The target is a phosphopantetheine-containing protein from Actinomycetes, or possibly one domain of it: MAVYEGAVAQVWADVIGVDVSEVDTVTSFFDVGGNSFLLIKLVDELNSVLGIETDIVALLEYSTIEEFVAHCNSRLDRAESEPA

The starting binder is a 122-residue nanobody: QVQLQESGGGLVQAGGSLRLSCAASGTIISRNIAGWYRQAPGKEREFVATINPEGLTAYADSVKGRFTISRDNAKNTVYLQMNSLKPEDTAVYYCAVIVIYSPSGRDWHVYWGQGTQVTVSS

Co-folded model of the target and the binder:
Amino acid sequence: MAVYEGAVAQVWADVIGVDVSEVDTVTSFFDVGGNSFLLIKLVDELNSVLGIETDIVALLEYSTIEEFVAHCNSRLDRAESEPA
Amino acid sequence: QVQLQESGGGLVQAGGSLRLSCAASGTIISRNIAGWYRQAPGKEREFVATINPEGLTAYADSVKGRFTISRDNAKNTVYLQMNSLKPEDTAVYYCAVIVIYSPSGRDWHVYWGQGTQVTVSS
Repeated sequence: MAVYEGAVAQVWADVIGVDVSEVDTVTSFFDVGGNSFLLIKLVDELNSVLGIETDIVALLEYSTIEEFVAHCNSRLDRAESEPA
Repeated sequence: QVQLQESGGGLVQAGGSLRLSCAASGTIISRNIAGWYRQAPGKEREFVATINPEGLTAYADSVKGRFTISRDNAKNTVYLQMNSLKPEDTAVYYCAVIVIYSPSGRDWHVYWGQGTQVTVSS
């Protein structure tokens, strides 16, 4: 199932404790009010709410919503073309 | 010169338990994010469990309820307690310490151990 920026933005907003209108898709998690403490909560919420398989390293590497969503959808494309 | 040394792997029957340890030097486990990853032959390395300085944890769905990450700050060691093991848990398990050097999150590094083999037979 494709990952959408709006869904990720809502999870970010909930974790940080801000309105989703304050979450810019090209601003890093750390710049919009996130920190290393919240990063674990973000991983847990993204995996449980959106059913994706992410982790701390992925979030550090793809630290904006735009980058993260592109990464997640790229993984889904590869997973669909690989044997189980 | 961060060094991570895993131990505690081995051969175990399905349904059994193992506890992995990761002793660290050159970094302080309790001040950084620590975690466990695993890699089965022919597969990508996958996330297993993580713990942050505040003690918050997250787990891969495939291990939730069966595995527990913990640490002993006095020994500078992180643990993975693995219960109800299944053959699909067979992999090399890697300890990781994730250091974030700046508040901006732009300066970070992941330190890896050399791995310990876990083999679960039916």

The site is mostly helical. The target offers hydrophobic side chains at Phe30, Phe37, Ile40, Ile56, Val57 and Leu60, alongside the acidic Asp31, Asp44, Asp55 and Glu61. Numbering runs sequentially along each chain, without an antibody scheme. All structures and binding changes here come from computational prediction, not measurement. Each candidate is built on and compared with the working design, the best so far.

Q: Binder Asn52 in CDR2 hydrogen-bonds to the backbone of target Phe37 and rests against Ile40, while Gly105 in CDR3 grazes target Phe30 and Leu60. Should I prioritize N52G+G105R when choosing which binders to make?

A: No particular reason; predicted binding is about the same, so the starting design stays. Gly52 loses the hydrogen bond and Arg105 finds no steady partner. New contacts may compensate: binder Pro103 meets target Phe30, and binder Arg106 forms a salt bridge with target Glu67.

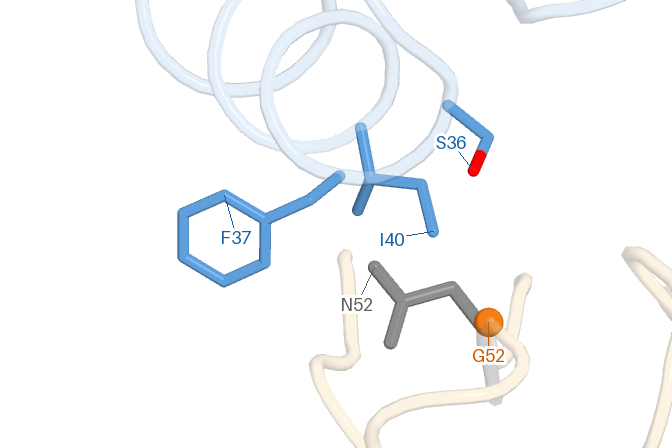
N52G, with the old residue gray, the new one orange, and target Ser36, Phe37 and Ile40 blue. Only one of the repeated predictions is pictured each time, with dashes for its possible hydrogen bonds; the text follows the consensus of the predictions, so the two can differ.

Q: Binder Glu54 in CDR2 lies against target Phe37, and Trp108 in CDR3 covers target Leu60 and Glu61. Does E54S+W108A reduce the binder's affinity for the target?

A: Yes, predicted affinity drops sharply. The binder cannot be placed reliably. Losing the broad tryptophan ring is a plausible cause, though Ser54 may contribute.

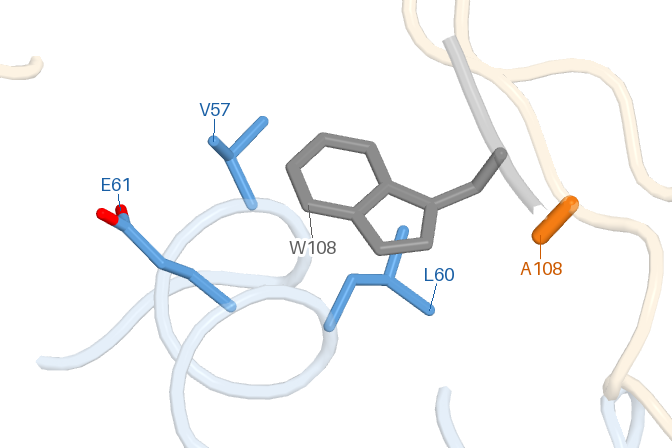
W108A beside target Val57, Leu60 and Glu61.

Q: Binder Thr50 in CDR2 presses on target Ile40, and Ser104 in CDR3 brushes target Ser28 and Phe30. Would ordering T50A+S104D give me a better binder than I have now?

A: Yes, a better binder is predicted, and it becomes the working design. Ala50 only skims target Ile40, while Asp104 adds a faint contact with target Asp31. These contacts do not explain the gain.

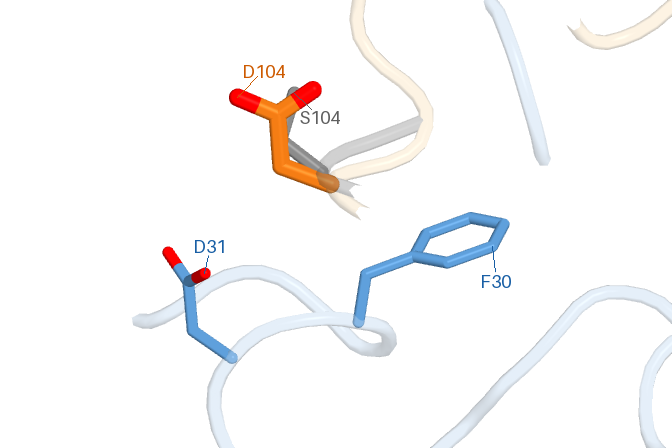
S104D beside target Phe30 and Asp31.

Q: Binder Leu56 in CDR2 sits against target Phe37 and Ile40, and binder Gly105 grazes target Phe30 and Leu60. Should I prioritize L56S+G105N?

A: No, deprioritize it; predicted binding falls. Ser56 scarcely reaches target Ile40. Asn105 settles on target Phe30, but binder Ile100 loses its packing against target Ser36 and Leu60, suggesting that CDR3 shifts.

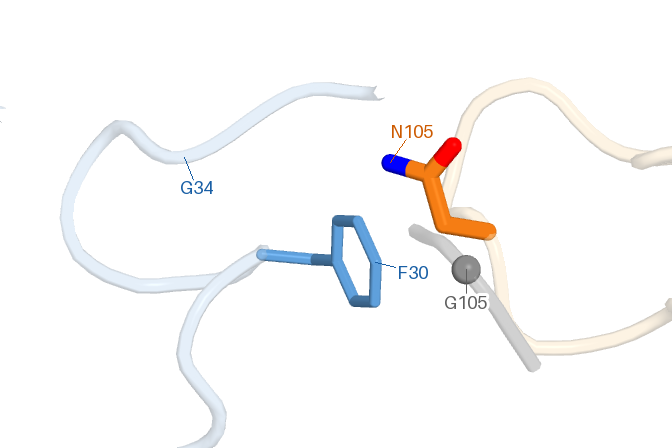
G105N beside target Phe30 and Gly34.

Q: In CDR3, Ile98 contacts target Ile56 and Val57, Ile100 contacts target Ser36 and Leu60, and Gly105 lies near target Phe30 and Leu60. Does I98F+I100L+G105E reduce affinity?

A: Yes, modelled affinity falls steeply, and no dependable complex emerges. Positions 98 and 100 stay hydrophobic, so their shape may matter, or the added charge may suit this acidic surface poorly.

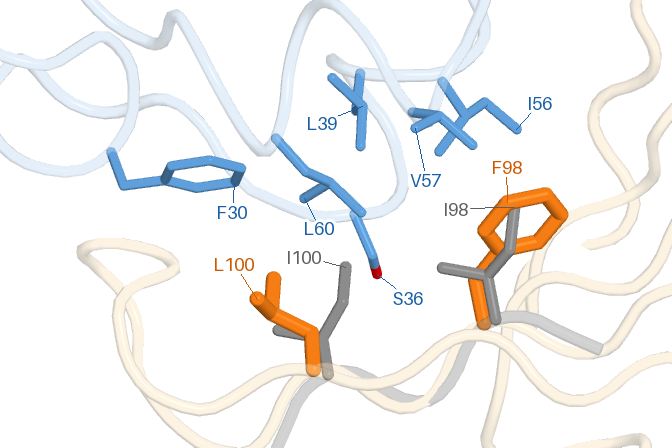
I98F+I100L among target Phe30, Ser36, Leu39, Ile56, Val57 and Leu60.

Q: Pro103 and Gly105 in CDR3 both lightly touch target Phe30. Would ordering P103T+G105A give me a better binder?

A: No, a worse one is expected. Thr103 packs against target Phe30, Ala105 has no lasting contact, and binder Ile33 gains target Leu39. Binder Ile98 loses target Val57, which may outweigh those gains.

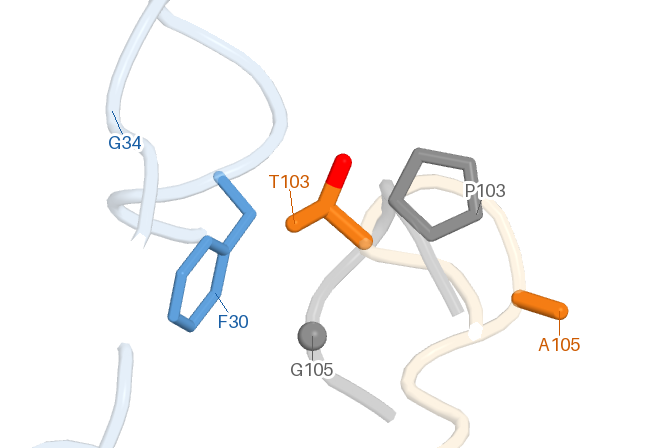
P103T+G105A beside target Phe30 and Gly34.

Q: Binder Asp104 skims target Ser28, Phe30 and Asp31, and its neighbour Gly105 skims target Phe30 and Leu60. Should I prioritize D104V+G105W?

A: No; computed binding weakens. Val104 only brushes target Asp31, and Trp105 has no stable partner. Binder Pro103 gains target Phe30, but binder Ile98 again loses target Val57. The added hydrophobic bulk seems to find little to bury against.

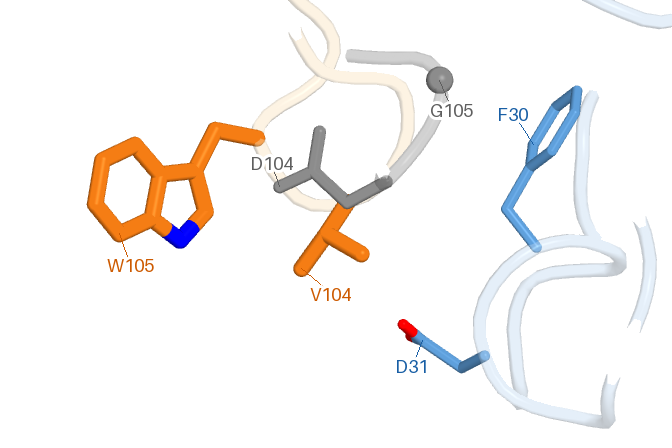
D104V+G105W beside target Phe30 and Asp31.

Q: Binder Leu56 contacts target Phe37 and Ile40, binder Ile100 contacts target Ser36 and Leu60, and binder Pro103 grazes target Phe30. Does L56D+I100F+P103A reduce affinity?

A: Yes, it reduces predicted affinity. Asp56 keeps only target Ile40, Phe100 keeps both partners, and Ala103 has none. Despite new packing elsewhere, binder Ile98 trades target Val57 for Leu60, perhaps nudged by the larger ring nearby.

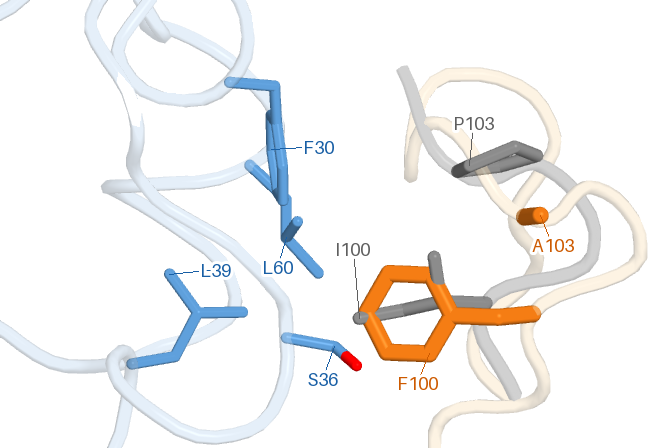
I100F+P103A among target Phe30, Ser36, Leu39 and Leu60.

Q: Binder Asn52 bonds to target Phe37's backbone and touches Ile40, while binder Ile100 rests on target Ser36 and Leu60. Would ordering N52F+I100T give me a better binder?

A: No, a much worse one is predicted, with no trustworthy placement. Phenylalanine may crowd the interface, and threonine offers target Leu60 less nonpolar surface; either could be responsible.

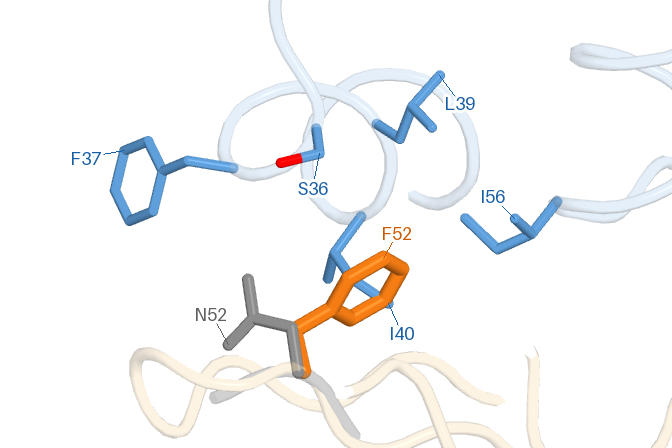
N52F laid onto the earlier design's pose, with target Ser36, Phe37, Leu39, Ile40 and Ile56.

Q: In CDR2, Leu56 leans on target Phe37 and Ile40, and Ala58 brushes target Ile40, Val43 and Asp44. Binder Pro103 grazes target Phe30. Should I prioritize L56D+A58G+P103A?

A: Yes, prioritize it; predicted binding rises, and all three replacements carry forward. The new residues make only light contacts. Binder Ala50 now packs against target Ile40, though binder Asn52 loses its hydrogen bond. Compared with L56D+I100F+P103A, the benefit may come from glycine letting CDR2 settle, from keeping Ile100, or both.

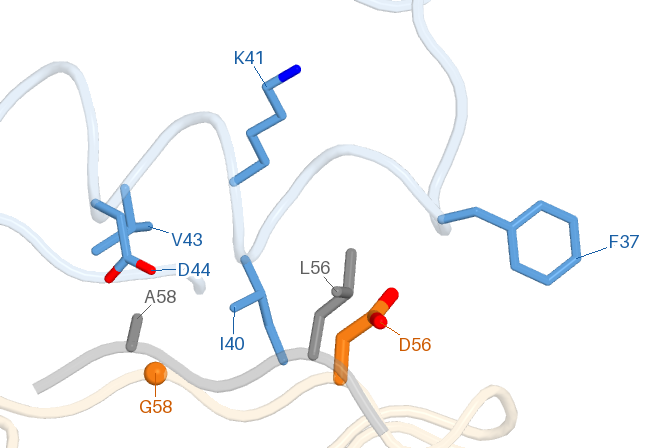
L56D+A58G beside target Phe37, Ile40, Lys41, Val43 and Asp44.

Q: Binder Asp56 now skims target Phe37 and Ile40, and binder Gly58 skims target Ile40 and Asp44. Does D56F+G58K reduce affinity?

A: Yes, the predicted loss is large, and the binding arrangement is uncertain. Lysine could in principle pair with target Asp44, but two big side chains may not fit against this helix.

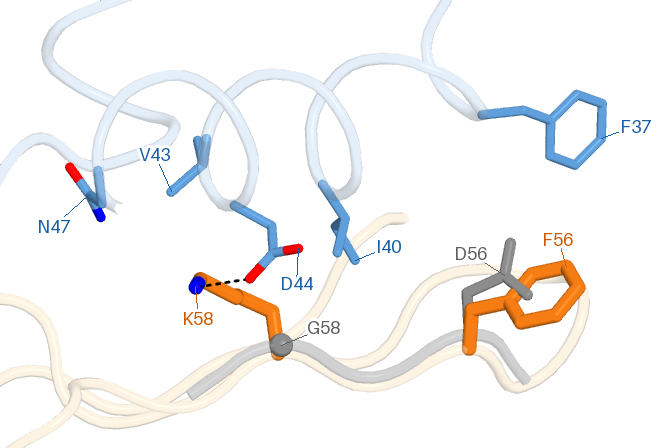
D56F+G58K beside target Phe37, Ile40, Val43, Asp44 and Asn47.

Q: Binder Asp56 lies close to target Phe37 and Ile40, and binder Trp108 spans target Leu60 and Glu61. Would ordering D56V+W108H give me a better binder?

A: No, a far worse one is expected. Val56 rests on target Ile40, but His108 holds only target Leu60, and binder Asp104 sits near the like-charged target Asp31. The smaller ring and that repulsion may both hurt.

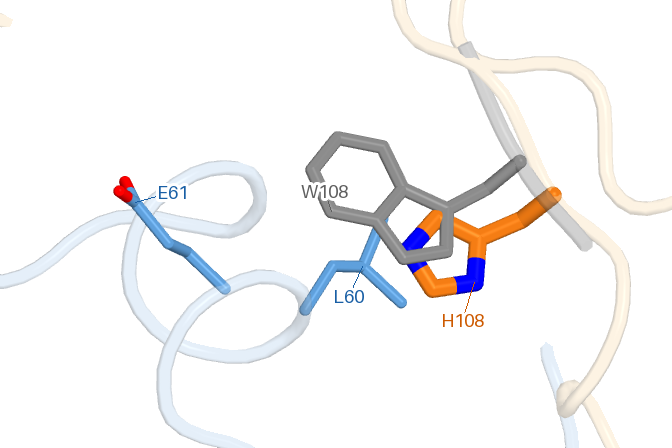
W108H beside target Leu60 and Glu61.

Q: Binder Ala50 contacts target Ile40, binder Ile98 contacts target Ile56 and Val57, and binder Gly105 grazes target Phe30. Should I prioritize A50I+I98M+G105E?

A: No, deprioritize it; modelled binding falls a long way. Without a reliable complex, crowding at 50, altered shape at 98 and charge at 105 all remain possible causes.

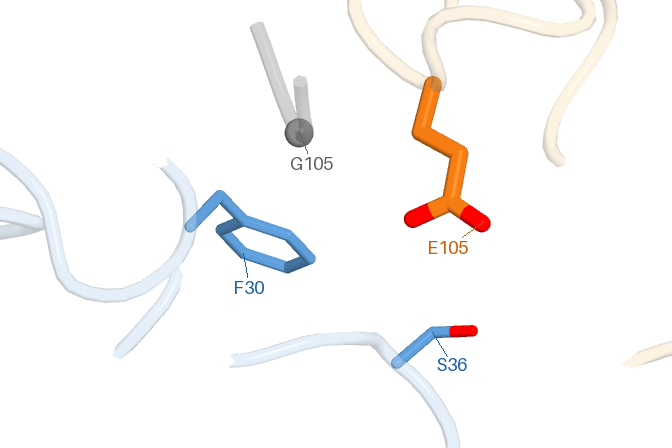
G105E laid onto the earlier design's pose, with target Phe30 and Ser36.

Q: Ile33 in CDR1 touches target Ile56, binder Ile98 touches target Ile56 and Val57, and Tyr59 in CDR2 brushes target Asp44. Does I33L+Y59N+I98L reduce affinity?

A: Yes, it greatly reduces predicted affinity, leaving no convincing pose. Leucine matches isoleucine in size but branches differently, so this patch may be selective about shape. Losing the tyrosine could also matter.

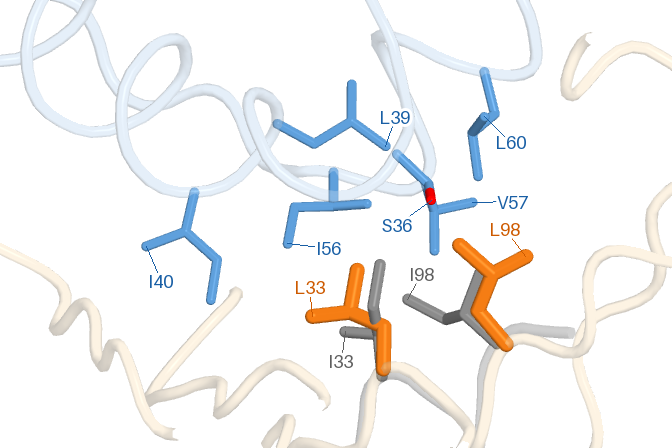
I33L+I98L among target Ser36, Leu39, Ile40, Ile56, Val57 and Leu60.

Q: Binder Ile33 rests on target Ile56, and binder Gly105 just reaches target Phe30. Would ordering I33F+G105Q give me a better binder?

A: No, the prediction is a much worse binder. Phe33 spreads over target Ser36, Leu39, Ile40 and Ile56, while Gln105 makes no steady contact. Binder Ala50 loses target Ile40, and binder Arg106 loses a salt bridge with target Asp31. The ring may win its contacts by displacing others.

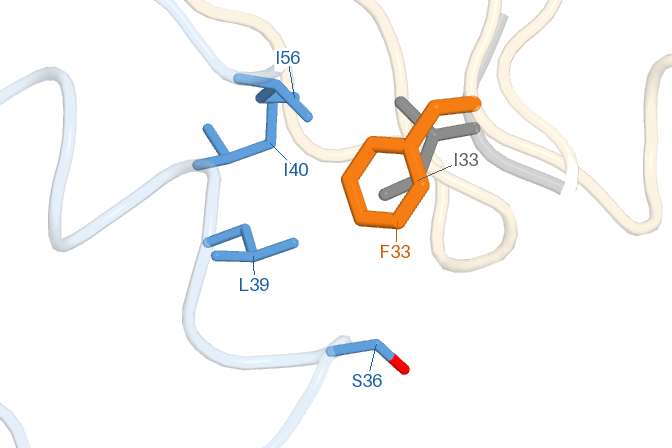
I33F among target Ser36, Leu39, Ile40 and Ile56.

Q: Ile29 in CDR1 has no steady target contact, binder Glu54 lies on target Phe37, and binder Gly105 grazes target Phe30. Should I prioritize I29S+E54D+G105L?

A: No; computed binding drops sharply. Ser29 stays unengaged, Asp54 keeps target Phe37, Leu105 meets target Phe30, Asn35 and Ser36, and binder Asn52 regains its hydrogen bond. The contacts leave this loss unexplained.

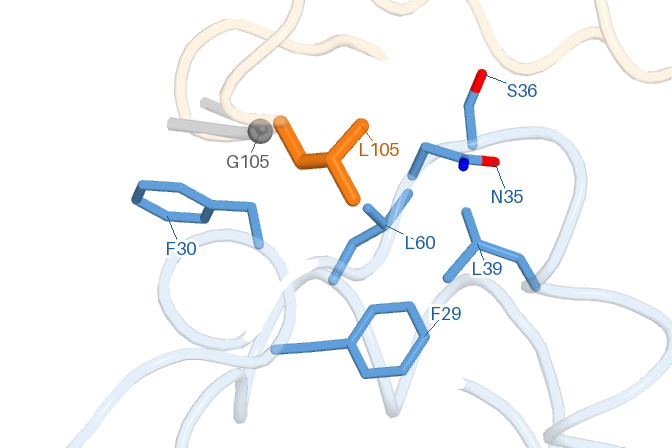
G105L among target Phe29, Phe30, Asn35, Ser36, Leu39 and Leu60.

Q: Binder Asp56 and Gly58 both brush target Ile40, and binder Ile100 presses on target Leu60. Does D56N+G58S+I100M reduce affinity?

A: Yes, expected affinity falls. Asn56 stays in light contact, and Met100 adds target Phe30. Ser58 now packs against target Ile40 while binder Ala50 loses it, hinting that even a small side chain at 58 props CDR2 away.

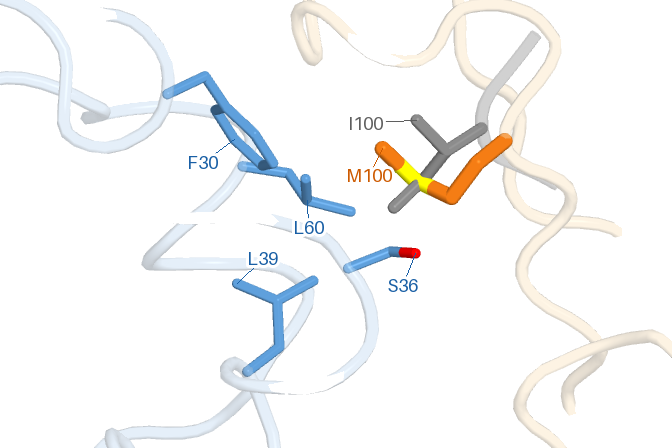
I100M among target Phe30, Ser36, Leu39 and Leu60.

Q: Binder Glu54 sits against target Phe37, and binder Ala103 skims target Phe30. Would ordering E54V+A103R give me a better binder?

A: Yes, a better binder is predicted, and it becomes the working design. Val54 and binder Pro53 both contact target Phe37, binder Asn52 recovers its backbone hydrogen bond, and Arg103 only grazes target Phe30. Valine plausibly suits the aromatic ring better than glutamate, though both replacements also make the binder less negative toward an acidic target.

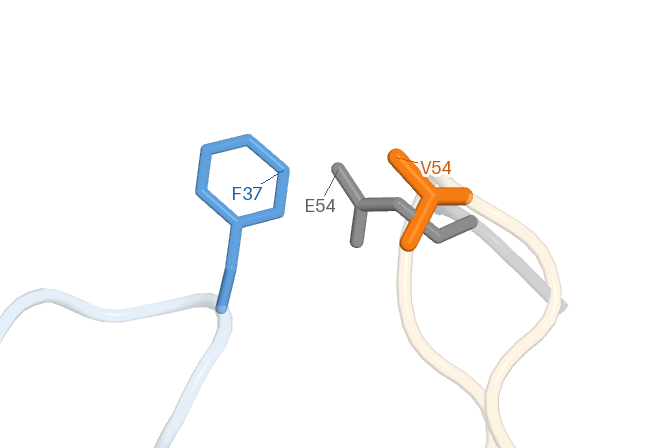
E54V beside target Phe37.

Q: Pro53 in CDR2 rests on target Phe37, and binder Ile98 on target Ile56 and Val57. Should I prioritize P53V+I98A?

A: No, deprioritize it; predicted binding falls steeply. Val53 keeps target Phe37, but Ala98 loses both partners and merely brushes target Leu60. That lost hydrophobic packing is the likelier cause, although the replacements are not tested separately.

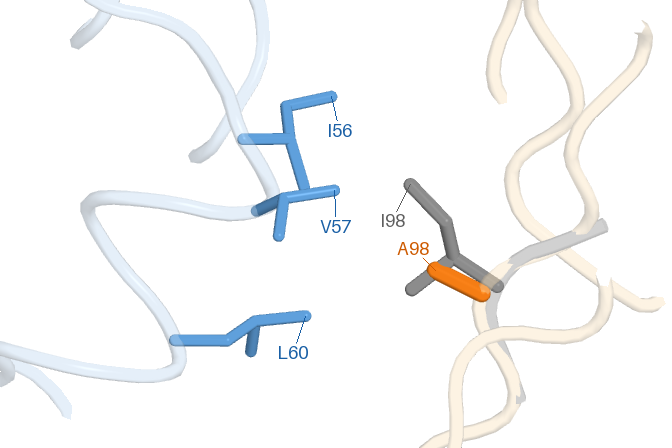
I98A beside target Ile56, Val57 and Leu60.

The best design overall carries T50A+E54V+L56D+A58G+P103R+S104D and is predicted to bind far better than the start: QVQLQESGGGLVQAGGSLRLSCAASGTIISRNIAGWYRQAPGKEREFVAAINPVGDTGYADSVKGRFTISRDNAKNTVYLQMNSLKPEDTAVYYCAVIVIYSRDGRDWHVYWGQGTQVTVSS

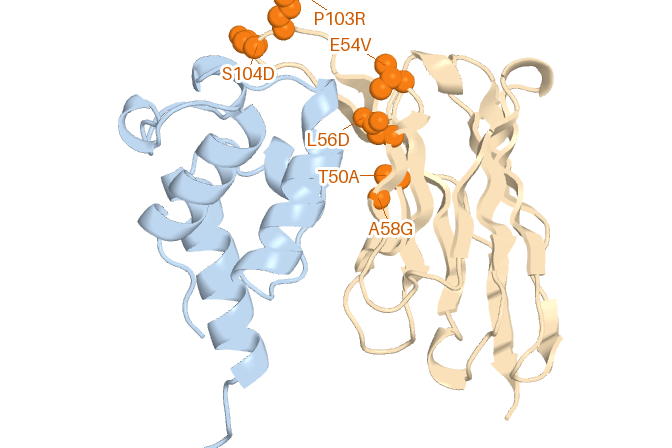
The final complex, with the target pale blue, the binder pale orange, and side chains that differ from the start as orange spheres.

The predictions favor a closely fitted hydrophobic surface over target Ile56, Val57 and Leu60, supplied by binder Ile33, Ile98, Ile100, Trp108 and Val110. Every candidate that alters one of those isoleucines or the tryptophan fares worse, though always alongside other replacements. The binder's framework residues Tyr37 and Phe47 hold target Asp55, and its Glu44 pairs with target Arg75; none of these is varied.

Against target Phe37 and Ile40, the predictions favor a compact CDR2: small Ala50 and Gly58, and nonpolar Pro53 and Val54 at the aromatic ring. Binder Asp56 is accommodated, and the hydrogen bond from Asn52 appears dispensable in some combinations. In CDR3, positions 103 and 104 accept charged residues, while no candidate replacing Gly105 improves predicted binding. Avoid extra bulk facing target Ile40, and avoid gaining contacts around target Phe30 at the expense of the central hydrophobic packing.